Designing a minibinder against a DUF5659 domain

The site on this DUF5659 domain-containing protein, from the Microgenomates group, mixes aromatic rings with amides, charged groups and exposed backbone. A binder had to cover the rings while finding partners for the polar groups it shielded from water.

Target sequence: MNPNNPNETYTKDLAHAAALLTAGIKLIRLEREANFYWFVFDIKGANEVTNAYFSGELQQPVKQYSMNMRFLKDRLFAER

Starting minibinder, 87 residues: QLPLSRKEQEKIAKRIIRKALKKLGFSKKQIKKIVKKMFSQGYLGDLVPMLNHALTVAKEFGYINEKQAKESKKKSKKVIEEVLKEQ

Modelled complex:
Amino acid sequence: MNPNNPNETYTKDLAHAAALLTAGIKLIRLEREANFYWFVFDIKGANEVTNAYFSGELQQPVKQYSMNMRFLKDRLFAER
Amino acid sequence: QLPLSRKEQEKIAKRIIRKALKKLGFSKKQIKKIVKKMFSQGYLGDLVPMLNHALTVAKEFGYINEKQAKESKKKSKKVIEEVLKEQ
């Protein structure tokens, strides 16, 4: 239940965002703040991934996760 | 009407999560540590998943064990609904 943006979820944690991408959750945009960016994802399917990620129970293909981490880093660099 | 800023969304989420943790029996000191840790991880989404994340953090701090965390997560939707009714 998201009080303002019911279709979106937000993270500034690069590793969490890479997990969302690896799970097939759609990255919508980057949202700039003063000192960081929010990775904005479609919330559909994201809740289960997020809870598993933070609980340490999420298992994902390592190479795919590593490639998605690189993609997000490159995306942040391009926003400079 | 207008979408809330991320800062405003975080502020509201913090207030609701603190109240929910109090209803689940956590002390004021425990709630402070749980909320500080979970929001430093920089995640905003639906309130029930956020409370579930808070309970995972509580387990990591040793305030509850795995069984207690699972039992509390079964209540998370109802607890969030109760807090929202009181707003």

All structures and binding outcomes here were computed, not measured. Changes always refer to binder residues, and each variant was compared with the working design, the best so far.

Variant 1. Arg6→Tyr + Ser40→Ala was predicted to weaken affinity greatly. In helix 1, Arg6 had lain against target Tyr10 and Trp38 and formed a salt bridge with Glu31, which tyrosine cannot do. Ser40, in helix 2, had only grazed target Lys12. No reliable pose emerged, and neither change was isolated.

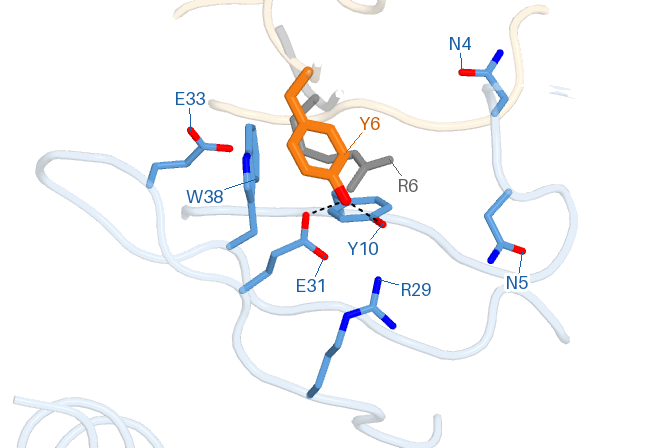
Arg6→Tyr near target Tyr10, Glu31 and Trp38, with the old side chain gray, the new one orange and target residues blue. These views use one predicted model apiece and draw its polar contacts as dashes; the text follows the consensus of the predictions, so the two can differ.

Variant 2. Following Leu4→Phe + Glu60→Leu, the binder was predicted to bind far more weakly. Leu4, in the opening loop, had rested on target Asn4, while Glu60 in helix 3 skirted target Phe54. The model could not place this more hydrophobic variant with confidence, leaving the cause unclear.

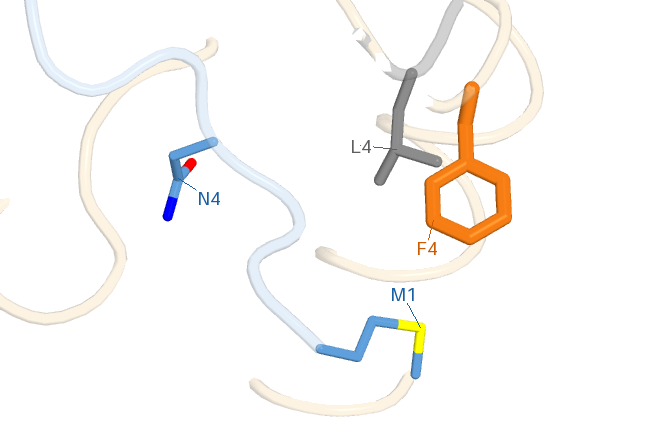
Leu4→Phe beside target Met1 and Asn4.

Variant 3. For Ser40→Asp + Asp46→Asn, computed binding decreased. Asp40 remained at the fringe of target Lys12. In the loop before helix 3, Asn46 kept contact with target Ile43 but lost the hydrogen bond to Asn47, perhaps because an amide is a weaker acceptor than a carboxylate.

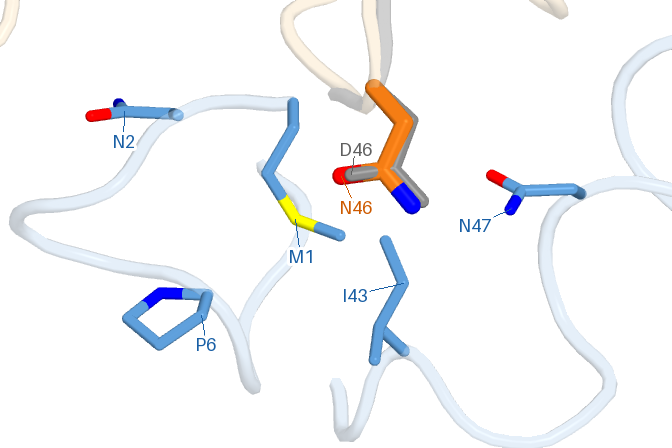
Asp46→Asn near target Ile43 and Asn47.

Variant 4. With Gly42→Arg + Leu47→Met, predicted engagement fell sharply. The backbone of loop residue Gly42 had hydrogen-bonded to target Thr11 and Lys12, whereas Leu47 in helix 3 hardly reached target Met1. No dependable pose resulted. A large side chain may not fit so close to the target's backbone.

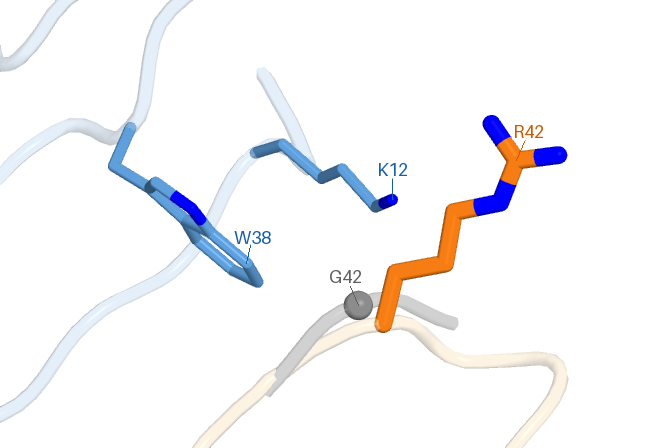
Gly42→Arg with target Lys12 and Trp38.

Variant 5. Per the model, Pro49→Thr + Thr56→Asn probably boosted affinity. Both sit in helix 3. Pro49 had touched target Asn47 and bonded through its backbone to Asn51; Thr49 instead hydrogen-bonded to Asn47 and rested on Thr50. Asn56 turned a glancing contact into a hydrogen bond with the backbone of target Phe54. Either new bond may have helped, and this became the working design.

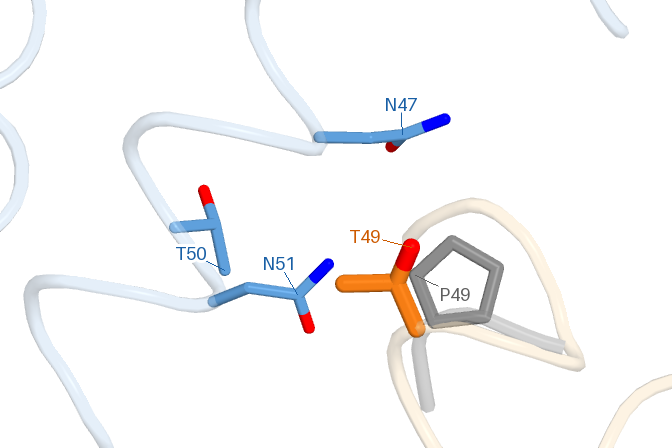
Pro49→Thr among target Asn47, Thr50 and Asn51.

Variant 6. For predicted binding, Gln30→Glu + Ser40→Gly was detrimental. Neither helix 2 position engaged the target much, before or after. Helix 1 contacts shifted from target Pro3 toward Asn2 and Asn4, which does not clearly explain the loss. Glycine may have loosened helix 2.

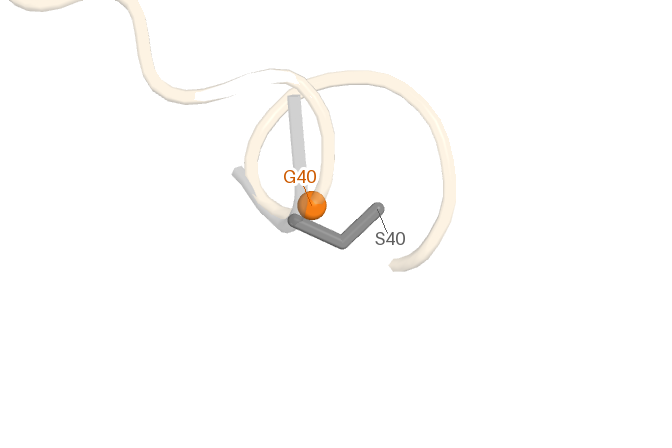
Ser40→Gly, with no target residue close enough to draw.

Variant 7. Gln9→Leu + Asp46→Asn was expected to weaken affinity severely. Gln9 in helix 1 had lain against target Pro3 and Tyr10, while Asp46 by now only brushed target Ile43 and Asn47. Without a trustworthy pose, the loss of Gln9's amide could not be separated from the loss of Asp46's charge.

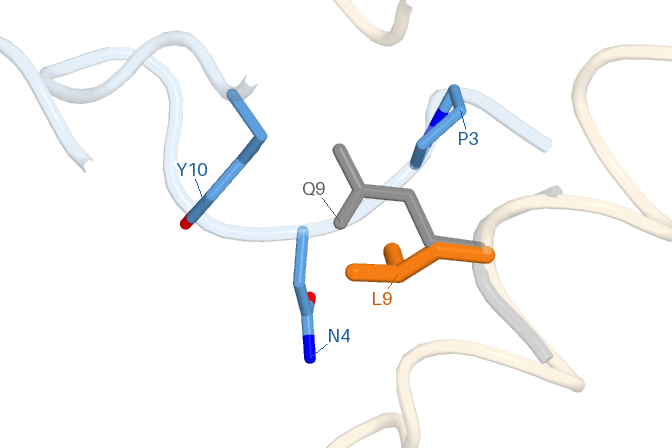
Gln9→Leu, laid onto the earlier design's pose, near target Pro3, Asn4 and Tyr10.

Variant 8. After Ser40→Ala + Asp46→Gly, the binder was modelled as binding much more weakly. Both positions kept their marginal contacts, while helix 1 lost contacts with target Tyr10 and Pro3. Local contacts did not account for so large a drop, though glycine could have made the loop too mobile.

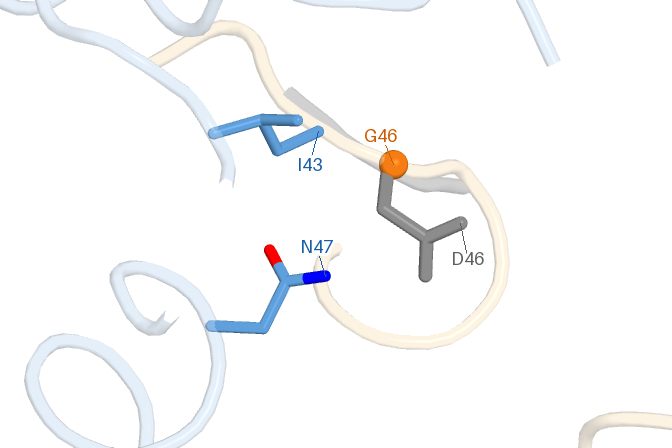
Asp46→Gly beside target Ile43 and Asn47.

Variant 9. For Arg6→His + Gln9→Leu, predicted binding decreased steeply, and no pose was credible. Both residues had touched target Tyr10 from helix 1. Histidine, shorter than arginine and mostly neutral, would be a poor partner for target Glu31, but Leu9 may also have contributed.

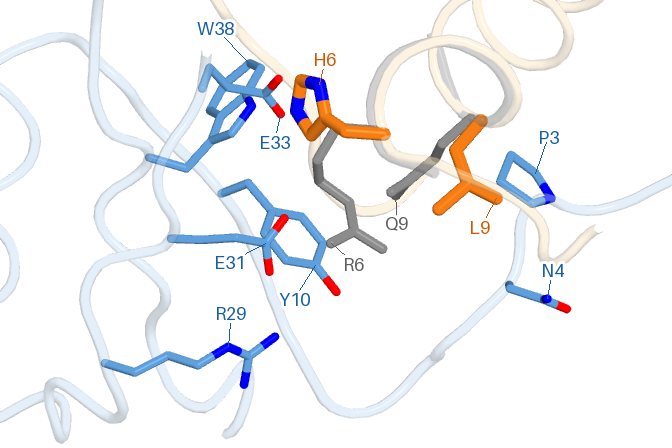
Arg6→His + Gln9→Leu, laid onto the earlier design's pose, near target Pro3, Tyr10, Glu31 and Trp38.

Variant 10. With Asp46→Glu + Lys73→Ile, computed engagement improved. Where aspartate had made only light contact, Glu46 settled against target Ile43 and hydrogen-bonded to Asn47, plausibly because its extra methylene extended the carboxylate's reach. Position 73, in helix 4, gave up a faint contact with target Ser55. Binder Asn52 also gained a hydrogen bond to target Asn51, although helix 1 lost some contacts. Both changes entered the working design.

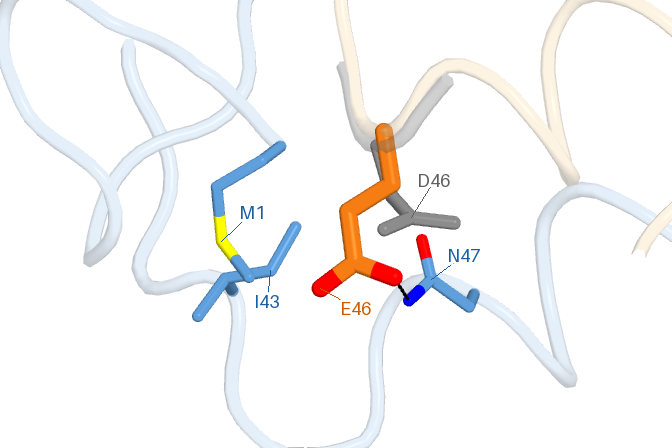
Asp46→Glu near target Met1, Ile43 and Asn47.

Variant 11. According to the model, Glu66→Lys + Ser76→Ala probably left affinity about the same. In helix 4, Lys66 removed a like-charge pairing with target Glu57 but scarcely reached that residue. Position 76 had no lasting target contact in either form. The pair was not kept.

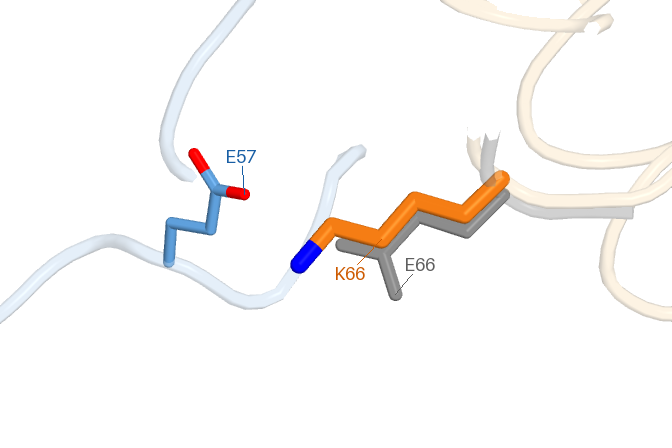
Glu66→Lys and target Glu57.

Variant 12. Arg6→Gly + Tyr43→Phe was strongly detrimental to predicted binding. Gly6 made a backbone hydrogen bond to target Glu31 but lost the salt bridge and the contacts with Tyr10 and Trp38. In the central loop, Phe43 retained tyrosine's contacts with target His16, Thr50 and Phe54 and added Thr11. Losing arginine seemed the likelier cause, though the missing hydroxyl was not tested alone.

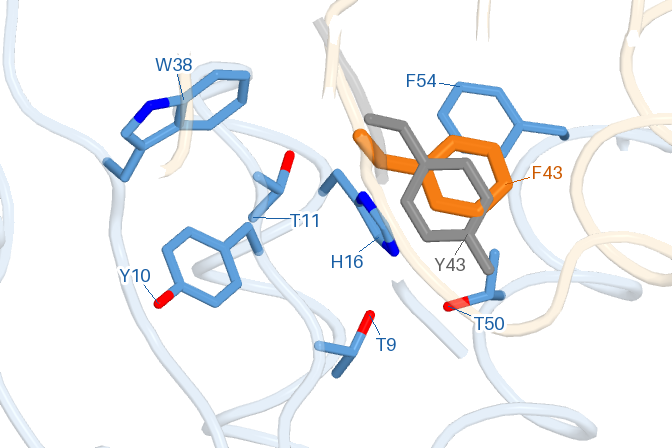
Tyr43→Phe among target Thr11, His16, Thr50 and Phe54.

Variant 13. Glu46→Leu + Thr49→Tyr was predicted to weaken affinity considerably. Leu46 kept only the contact with target Ile43, and the bulky Tyr49 lay against target Asn47 and Asn51, leaving Thr50. Both hydrogen bonds to Asn47 disappeared, suggesting that covering this amide could not replace bonding to it.

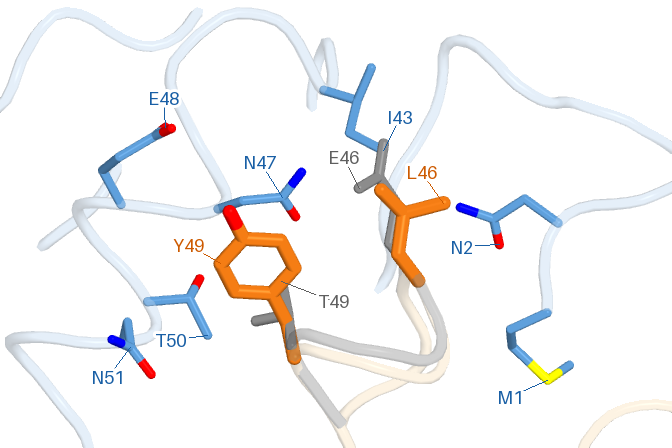
Glu46→Leu + Thr49→Tyr near target Ile43, Asn47, Thr50 and Asn51.

Variant 14. Following Phe61→Leu + Glu66→Lys, the binder was predicted to bind more strongly. This time Lys66 formed a salt bridge with target Glu57, and binder Lys59 gained a hydrogen bond to the backbone of target Ser55. Position 61, in helix 3, stayed off the interface. Since Lys66 had brought no gain in variant 11, Leu61 may have helped by repositioning the helices. This became the working design.

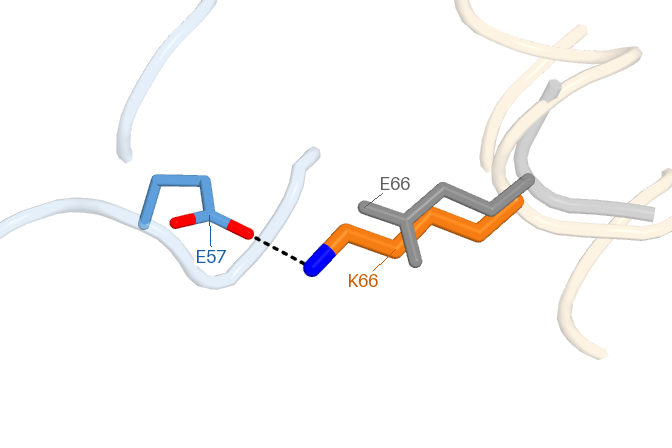
Glu66→Lys shown with target Glu57.

Variant 15. For Arg6→Lys + Tyr43→Glu, modelled binding decreased greatly. Lys6 preserved the salt bridge to target Glu31 and the contacts with Tyr10 and Trp38. Glu43 still met target His16, Thr50 and Phe54, but put a charge where a ring had been, and binder Gly42 lost its hydrogen bond to target Thr11. Partly burying a carboxylate was probably costly, although lysine may also be an imperfect substitute for arginine.

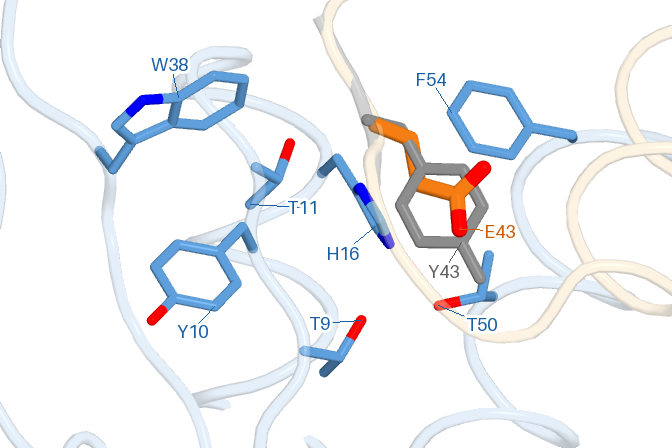
Tyr43→Glu among target Thr11, His16, Thr50 and Phe54.

Variant 16. With Gln41→Ala + Gln87→Val, predicted engagement was reduced. In helix 2, Ala41 stayed near target Lys12 and Asp13 but lost glutamine's light touch on Phe54. Terminal position 87 made no steady target contact either way. These small differences did not clearly explain the decline.

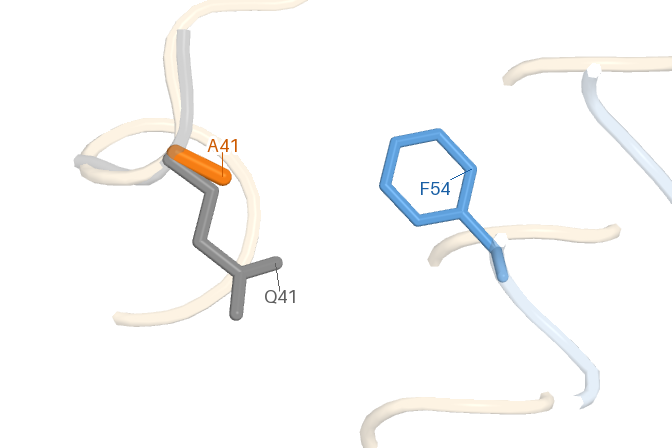
Gln41→Ala beside target Phe54.

Variant 17. Per the model, Thr49→Leu + Lys59→Arg probably lowered affinity by a large margin. Leu49 still touched target Asn47 but lost the hydrogen bond to it and the contact with Thr50. Further along helix 3, Arg59 only skimmed target Phe54 and Ser55, without lysine's bond to the Ser55 backbone. Either lost bond could have mattered.

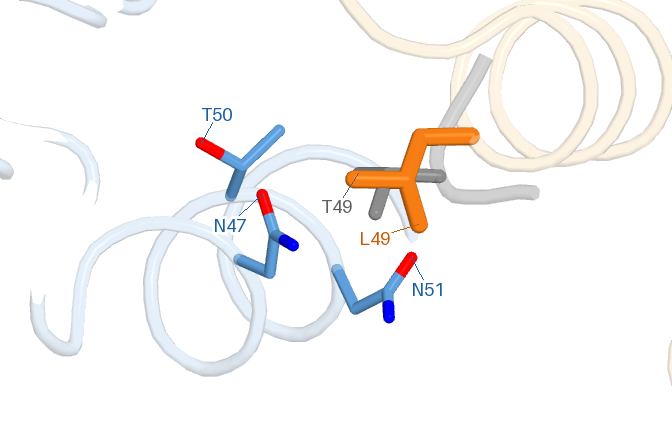
Thr49→Leu near target Asn47, Thr50 and Asn51.

The best design overall was variant 14, carrying Asp46→Glu + Pro49→Thr + Thr56→Asn + Phe61→Leu + Glu66→Lys + Lys73→Ile. It was predicted to bind far better than the start, with a confidently modelled interface.

Final sequence: QLPLSRKEQEKIAKRIIRKALKKLGFSKKQIKKIVKKMFSQGYLGELVTMLNHALNVAKELGYINKKQAKESIKKSKKVIEEVLKEQ

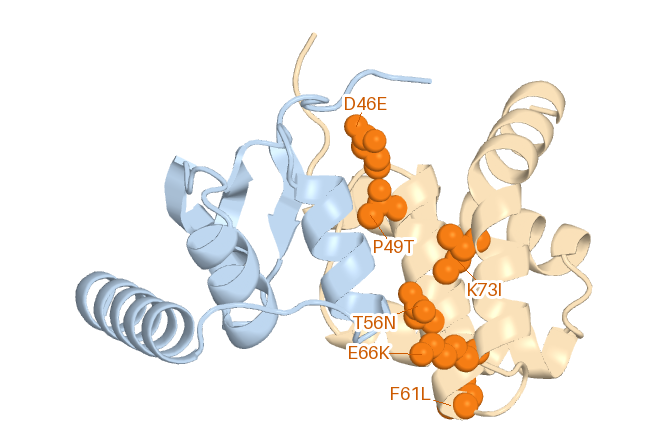
The final complex, with the target pale blue, the binder pale orange and side chains that differ from the start as orange spheres.

Changes always came in pairs, so preferences at single positions remain inferences. The predictions favor keeping the binder's central loop: glycine at 42, an aromatic ring at 43 against target His16, Thr50 and Phe54, and Leu44 covering target Tyr10 and Trp38 while its backbone bonds to that tyrosine's strand. They also favor arginine at 6, spanning the same two rings and pairing with target Glu31.

Along the target's helix, the predictions favor polar side chains of suitable reach: Glu46 and Thr49 for target Asn47, Asn52 for target Asn51, His53 and Asn56 against target Phe54, and Lys59 for the backbone of target Ser55. Lys66 suits target Glu57, with a predicted gain seen only alongside Leu61. They argue against bulk at 42, negative charge at 43, removing the positive charge at 6, and trading the hydrogen bonds at 46 and 49 for hydrophobic contact.